Q: The target is an antibiotic biosynthesis monooxygenase from Bacteroidales, and the binder is a nanobody, numbered sequentially along its chain rather than by an antibody scheme.

Target: MVRLNVSLITETEENAKKLEEVATELVAFSLRDKGCIDYDLYRSKTNNDRFLIIETWNSEEDLKAHSESDHFKRLVPEMEKLSKMTLEKFNF

Starting nanobody: EVQLVESGGGLVQAGGSLRLSCAASGSIGLIDAMGWYRQAPGKQRVVVASIPVFESDKYSNSVKGRFTISRDNAKNTVYLQMNSLKPEDTAVYYCWLKTLRGAEYWGQGTQVTVSS

In silico complex, binder last:
């Protein structure tokens, strides 16, 4: 299985609100992708400019297909405009 | 912007091992892949190994079973463990990073020399 931890840091509350909208739509579509075991958005209560997306995928093949999806290609670039994104990947 | 700093190169006898490290720093966007390329004297720069975010690790046929690529998620650092080194592995080794937006970054290179 594959785990992704995606860190998103925003510079303004305006960007944070827009990020919530875009990322919430991404979660909704991603949960229906083949091999998506879990996919959700979190906002830090102790560091208000920080968000986390935690994703669990059944396989790297399924993760690759997700990265090629229409919702990924449409929504992820918007999230990059709104935040600094970094990513950790774990196989288990 | 993004800076890549390689280390771990040097002179080693055939059959020996070396471990290369590459630390990425700066304003790193969303990473698509990291990896290692090498360039032998008078040759083109060619891929050795890569660690894509959305795919399985990749190796050139010439290094499969001898080289292992790995990544430290906490440090944005990629490693290349090179075992059973051959004189043909002599080259300048370059760290490489590609972002999702398609930007590519290269390190300055580290010399690996394998003597017989």
């Amino acid at each position: 299985m594959v785990r992704l931890n995606v860190s998103l840091i925003t510079e303004t509350e305006e960007n944070a609100k827009k990020l919530e909208e875009v990322a919430t739509e991404l979660v909704a579509f991603s949960l229906r992708d083949k091999g998506c075991i879990d996919y959700d958005l979190y906002r830090s209560k102790t560091n208000n400019d920080r968000f986390l997306i935690i994703e669990t995928w059944n396989s790297e093949e399924d993760l690759k297909a997700h990265s090629e999806s229409d919702h990924f290609k449409r929504l992820v670039p918007e999230m990059e405009k709104l935040s600094k994104m970094t990513l950790e990947k774990f196989n288990f | 912007e993004v800076q890549l700093v390689e280390s771990g190169g040097g002179l080693v006898q055939a059959g020996g091992s070396l471990r290369l490290s590459c630390a990425a720093s700066g304003s790193i966007g969303l990473i698509d892949a990291m990896g290692w390329y090498r360039q032998a004297p008078g040759k083109q720069r060619v891929v050795v190994a890569s660690i894509p975010v959305f795919e399985s690790d990749k190796y050139s046929n010439s290094v499969k079973g001898r080289f292992t690529i790995s990544r430290d998620n906490a440090k944005n650092t990629v490693y290349l463990q090179m075992n059973s080194l051959k004189p043909e592995d002599t080259a300048v080794y370059y760290c490489w990073l590609k972002t999702l937006r398609g930007a590519e970054y290269w390190g300055q290179g580290t010399q690996v020399t394998v003597s017989s």

What is the site like?

A: It combines target helices, bearing Glu60, Leu63, Lys64, Ser67, Phe72 and Glu80, with strands bearing Leu4 and Met85 through Phe90. The nanobody's CDR2 spans both, with Phe54 against the helical part. Its Leu30 in CDR1, Asn73 in the framework, and Leu100 and Arg101 in CDR3 also make contact. All structures and binding outcomes here are computed, and none is measured.

Q: True or false: E55Y/S56H strengthens binding.

A: False; predicted binding is essentially unchanged, so the starting sequence remains the working design. Tyr55 gives up a salt bridge to target Lys64 but lies against Glu60, Glu61 and Lys64, while His56 loses serine's hydrogen bonds to Glu60. Broader packing may offset the lost polar contacts.

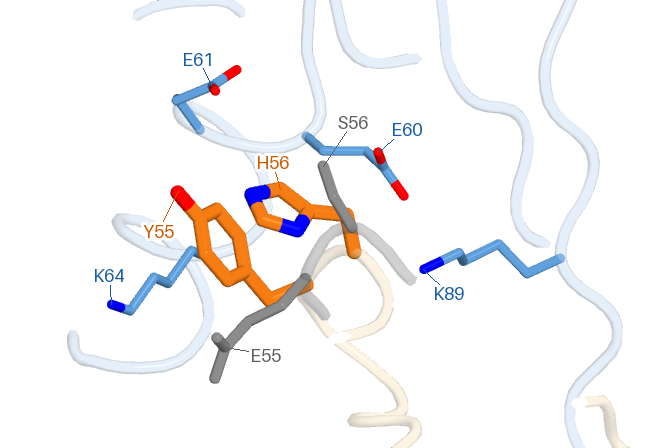
E55Y/S56H, with old side chains in gray, new ones in orange, and target Glu60, Glu61, Lys64 and Lys89 in blue. Dashes in these pictures mark polar contacts in a single prediction; only those that persist from model to model count as bonds in the text.

Q: I'm deciding whether to order S27N/F54Y. Does it bind better or worse than the working design?

A: Neither; it is predicted to be about the same, and is not kept. Binder position 27 makes no lasting contact either way. Tyr54 meets target Leu63, Ser67 and Phe72 as phenylalanine does, suggesting room for the hydroxyl, though binder Ser56 loses a hydrogen bond to Glu60.

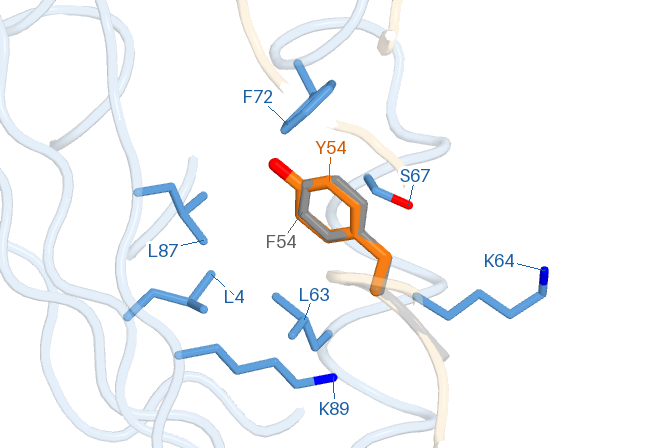
F54Y among target residues including Leu63, Ser67 and Phe72.

Q: In which direction does F54Y/E55Q push binding?

A: Downward, in the prediction. The variant has no reliable placement on the target. Neutral glutamine cannot keep the salt bridge to target Lys64, which may matter, although the Tyr55 variant loses it without a net cost. Perhaps glutamine lacks tyrosine's compensating surface.

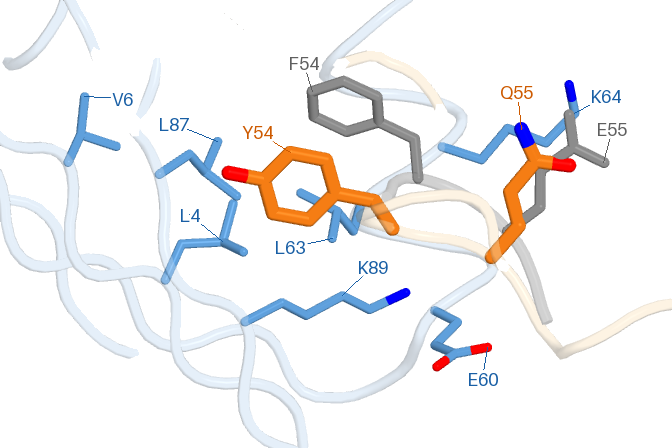
F54Y/E55Q laid onto the working design's pose, near target Glu60, Leu63, Lys64 and Lys89.

Q: Does L30A/P52N bring about stronger binding?

A: No, predicted binding weakens, and the bound arrangement is uncertain. Binder Leu30 normally rests against target Glu80, Met85 and Leu87, which alanine would struggle to reach. Pro52 only grazes target Lys89, but replacing it could loosen the loop, so either substitution may be responsible.

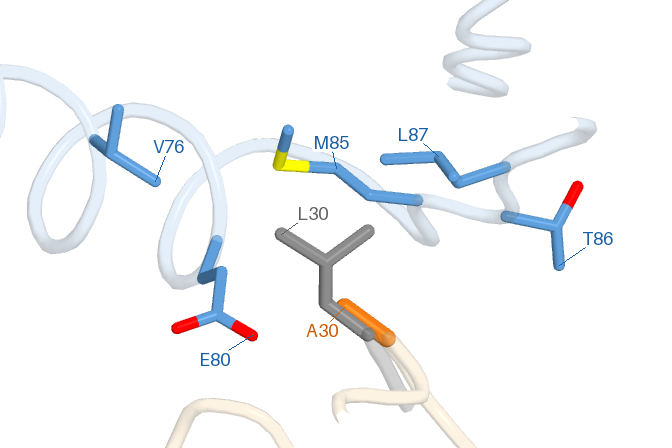
L30A laid onto the working design's pose, near target Glu80, Met85 and Leu87.

Q: Choose one label for F54N/L100V: beneficial, detrimental or neutral.

A: Detrimental, as modelled, with no trustworthy structure to inspect. Binder Phe54 and Leu100 both touch target Phe72 in the working design. A polar asparagine and a shorter valine would plausibly leave that hydrophobic ring less well covered.

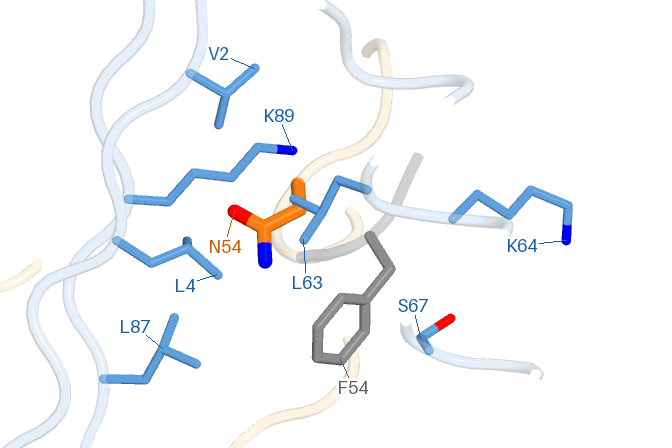
F54N laid onto the working design's pose, near target Leu4, Leu63 and Ser67.

Q: Is P52H/S56A affinity-enhancing, affinity-reducing or affinity-neutral?

A: Affinity-enhancing, by a large predicted margin, and it becomes the working design. Where proline only brushes target Lys89, His52 makes a backbone hydrogen bond to it. Ala56 loses the hydroxyl's bond to target Glu60 but keeps the backbone one. Binder Phe54 gains a main-chain hydrogen bond with target Lys64, while Val53 slips off target Leu87. The loop may be seating its backbone better, though neither substitution can be credited alone.

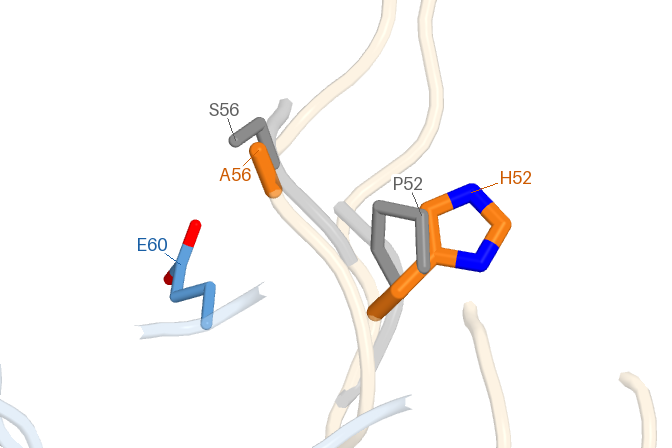
P52H/S56A with target Glu60.

Q: True or false: F54L/R101Y strengthens binding.

A: False; predicted binding gets far weaker, and no dependable pose emerges. Leucine removes the aromatic ring facing target Leu63, Ser67 and Phe72, and tyrosine cannot reproduce arginine's salt bridge to target Glu80. This round cannot separate those possible costs.

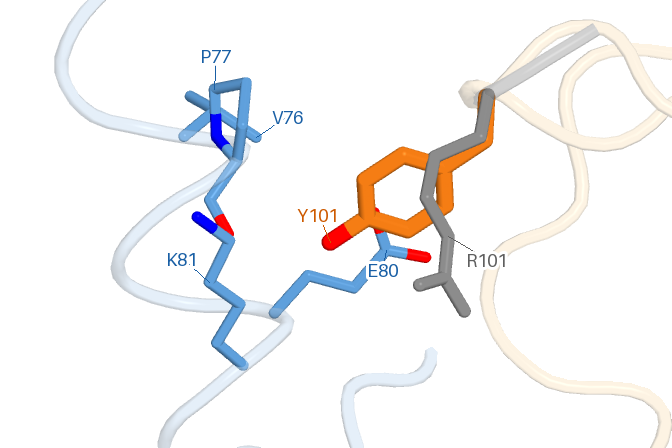
R101Y laid onto the working design's pose, near target Val76, Pro77, Glu80 and Lys81.

Q: Would L30P/F54W bind better or worse than the working design?

A: Worse; computed binding drops. Trp54 keeps the ring's packing partners and adds target Leu4, but loses the main-chain bond with Lys64. Pro30, which has no amide hydrogen, loses the backbone bond to target Glu80 as well as contact with Leu87. The binder's Glu55 salt bridge, Ala56 backbone bond and Leu100 packing also go, although Val53 regains target Leu87. A bulkier ring or a stiffer loop may be displacing the interface.

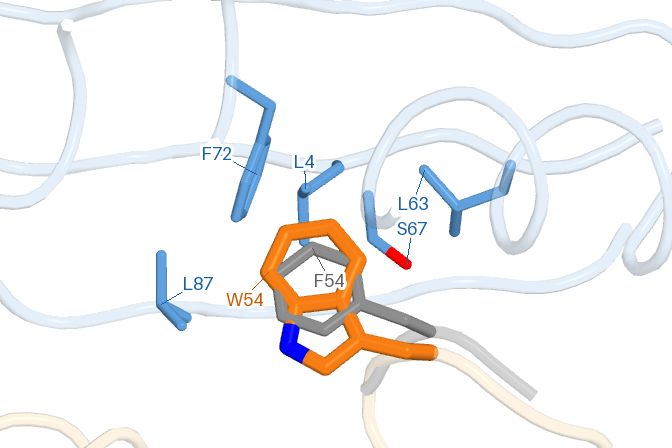
F54W with target Leu4, Leu63, Ser67, Phe72 and Leu87.

Q: Which way does V53A/E55D push binding?

A: Upward, by prediction, and both substitutions join the working design. Ala53 now nestles against target Leu87, and Asp55 retains the salt bridge to Lys64; both keep their backbone bonds to Lys89. Binder Phe54 reaches target Leu4, and framework Asn73 bonds to the Lys89 backbone. Binder Ala56 trades its bond to Glu60 for packing, and Arg101 loses its salt bridge. Together, the shorter side chains may let CDR2 settle closer.

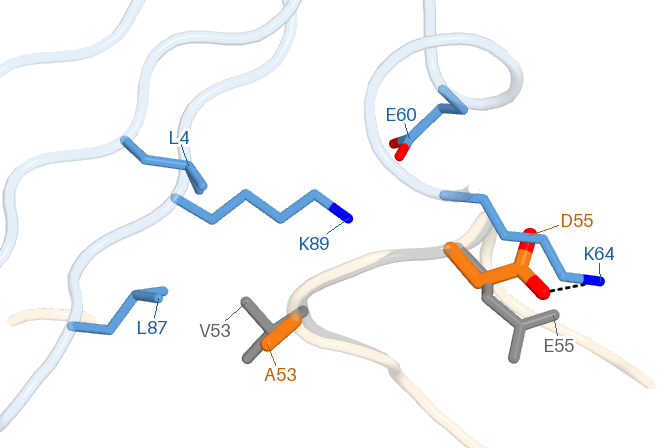
V53A/E55D near target Glu60, Lys64, Leu87 and Lys89.

Q: Does D32L/D55E give stronger binding than the working design?

A: No, binding is expected to weaken. Glu55 still touches target Lys64, but without the salt bridge. Binder Leu30 loses target Leu87, Ala53 its bond to Lys89, and Ala56 its contact with Glu60, while Arg101 recovers its salt bridge. That fits a preference for the shorter acid in this loop, although binder position 32, with no stable contact before or after, could act indirectly.

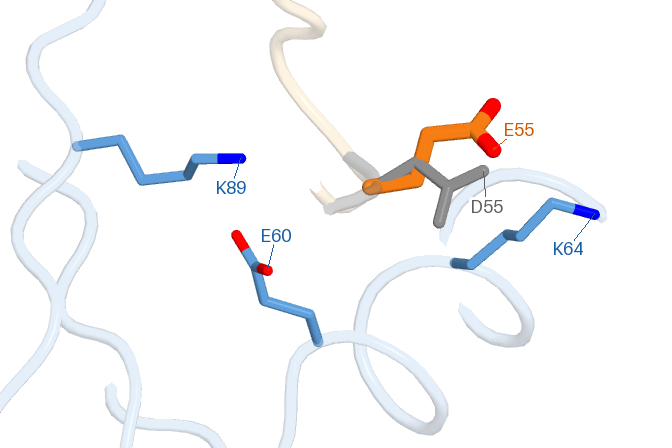
D55E with target Glu60, Lys64 and Lys89.

Q: Is F54L/D55S beneficial, detrimental or neutral?

A: Strongly detrimental in the prediction, and the variant cannot be placed with confidence. Binder Phe54 by now contacts target Leu4, Leu63, Ser67, Phe72 and Leu87. Leucine is hydrophobic too, but may fill that space less well than a flat ring, and serine has no charge to pair with target Lys64.

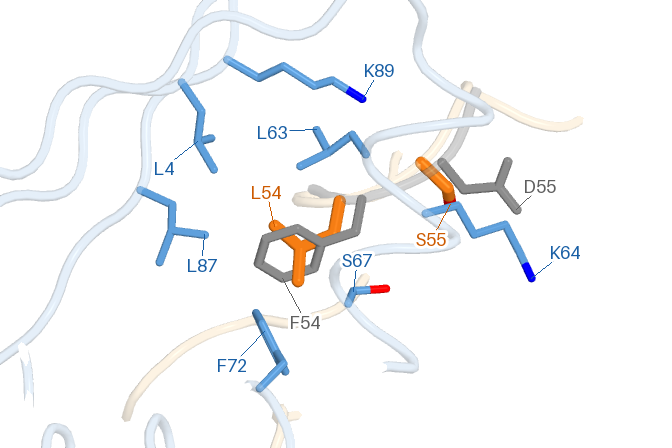
F54L/D55S near target Leu63, Lys64, Phe72 and Leu87.

Q: How would you categorise the effect of I28M/L30K on affinity?

A: Affinity-reducing, with a large computed loss and no clear binding geometry. Binder Ile28 has no persistent contact, whereas Leu30 lies along target Met85, Thr86 and Leu87. Lysine would bring a charge onto that largely nonpolar patch, a likely cost even with target Glu80 nearby. An effect of Met28 on loop shape remains possible.

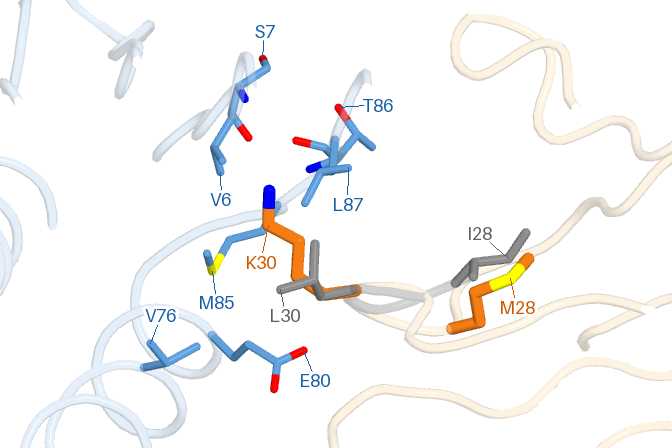
I28M/L30K laid onto the working design's pose, near target Glu80, Met85, Thr86 and Leu87.

Q: True or false: A53Y/A56V strengthens binding.

A: False; modelled binding is far weaker. Tyr53 and Val56 keep the alanines' contacts with target Leu87, Lys89 and Glu60. Binder Leu30 loses target Thr86 and Phe54 loses Leu4, yet binder Arg71 engages Lys89, Arg101 regains its salt bridge, and Lys58 escapes the like charge of target Lys64. These contacts do not explain so large a drop, though extra bulk may hinder close seating.

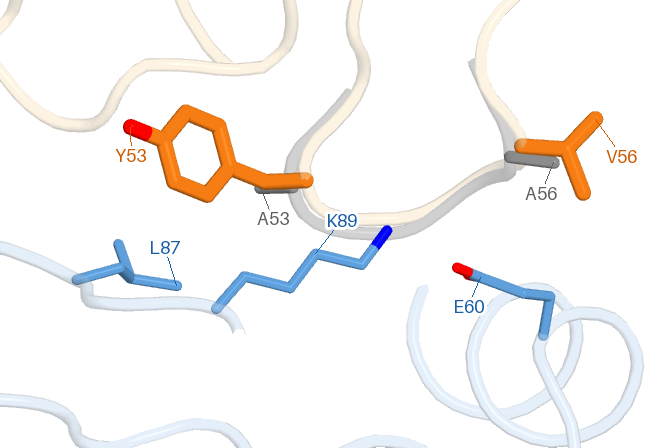
A53Y/A56V with target Glu60, Leu87 and Lys89.

Q: I'm considering ordering G29R/F54M. Is it better or worse?

A: Much worse, by prediction, with the pose left unresolved. Flexible methionine may be a poor replacement for the ring beside target Leu63 and Phe72. Binder Gly29 only skims target Glu80 and Met85, and arginine there could crowd the interface or alter the loop's backbone.

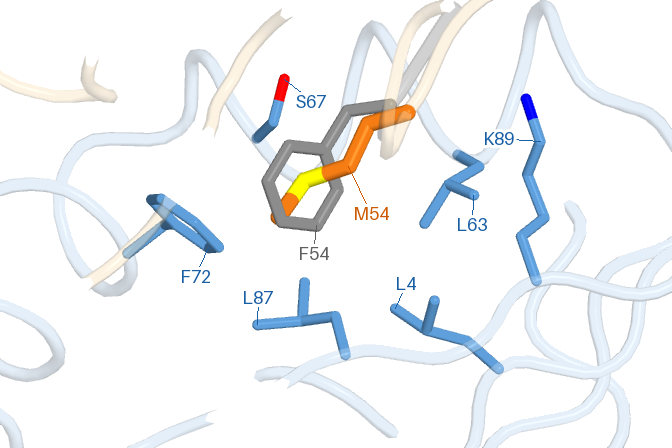
F54M near target Leu4, Leu63, Phe72 and Leu87.

Q: In which direction does A53E/F54E move binding?

A: Sharply downward, as computed, and no convincing complex forms in the model. Both binder positions normally touch target Leu87, with Phe54 also among Leu4, Leu63 and Phe72. Burying carboxylates against such hydrophobic residues is probably costly, because they must shed water.

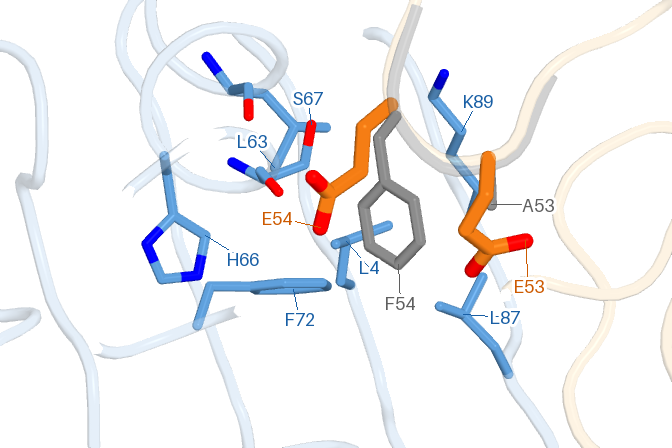
A53E/F54E laid onto the working design's pose, near target Leu63, Phe72, Leu87 and Lys89.

Q: Does L30M/F54S bring about stronger binding?

A: No, predicted binding weakens greatly, and the new contacts are too uncertain to read. Methionine preserves hydrophobic character beside target Met85 and Leu87, whereas small, polar serine would leave the ring's space mostly empty. F54S is therefore the likelier cause, though it is not isolated.

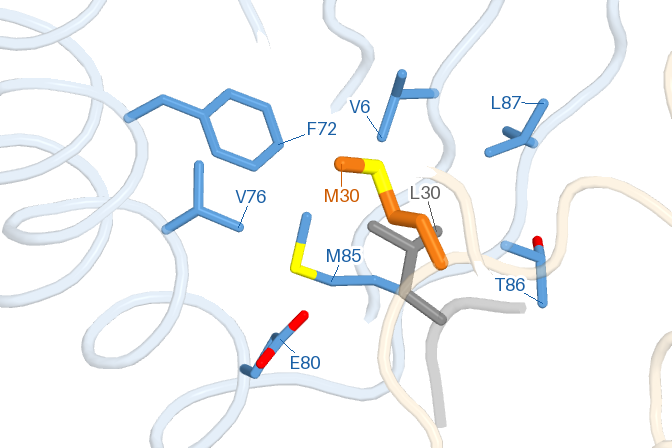
L30M near target Glu80, Met85, Thr86 and Leu87.

Q: Which label fits G29R/L100M: beneficial, detrimental or neutral?

A: Detrimental, by a wide predicted margin. Arg29 leans on target Glu80, Met100 keeps leucine's contact with target Phe72, and binder Arg101 regains its salt bridge, while framework Asn73 loses target Phe90. Those changes hardly account for the loss. Both Arg29 variants fare badly, so glycine may matter to the loop, but each carries another substitution.

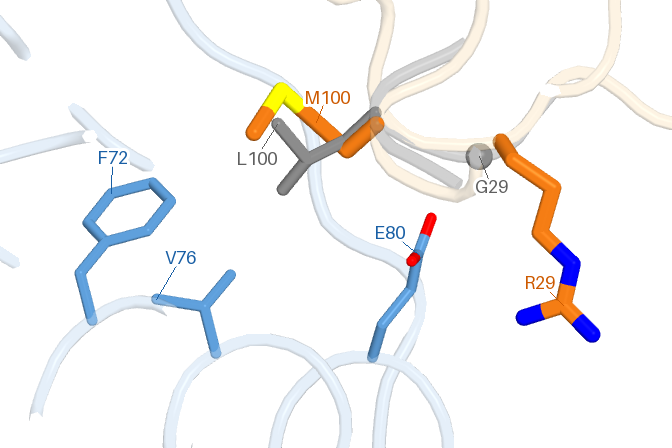
G29R/L100M with target Phe72, Val76 and Glu80.

Q: Which design comes out best overall?

A: The one carrying P52H/V53A/E55D/S56A, all in CDR2. It is predicted to bind far better than the start, with moderate confidence in its modelled interface.

Final nanobody: EVQLVESGGGLVQAGGSLRLSCAASGSIGLIDAMGWYRQAPGKQRVVVASIHAFDADKYSNSVKGRFTISRDNAKNTVYLQMNSLKPEDTAVYYCWLKTLRGAEYWGQGTQVTVSS

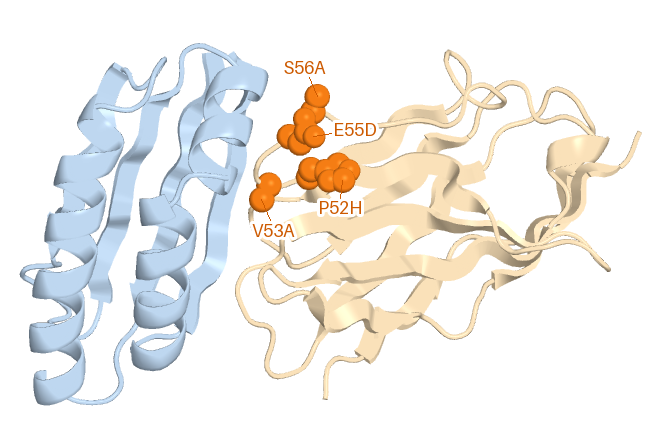
The whole final complex, with the target pale blue, the binder pale orange, and side chains that differ from the start as orange spheres.

Q: What does this target want from a binder?

A: The predictions favor a phenylalanine-sized aromatic at binder position 54, among target Leu4, Leu63, Ser67, Phe72 and Leu87; tyrosine appears tolerated in one pairing. They also favor retaining Leu30 along target Met85 to Leu87, and Leu100 against target Phe72.

Around that ring, they favor a compact CDR2: His52, alanines at 53 and 56, and Asp55 paired with target Lys64. Backbone hydrogen bonds tie this loop to target Lys89, with support from framework Asn73.

They disfavor variants with nonaromatic residues or tryptophan at 54, replacements for Leu30, arginine at 29, or added bulk at 53 and 56 together. The salt bridge from binder Arg101 to target Glu80 seems dispensable, since it returns in several variants predicted to bind worse. Because the substitutions come in pairs, each single-position preference remains an inference.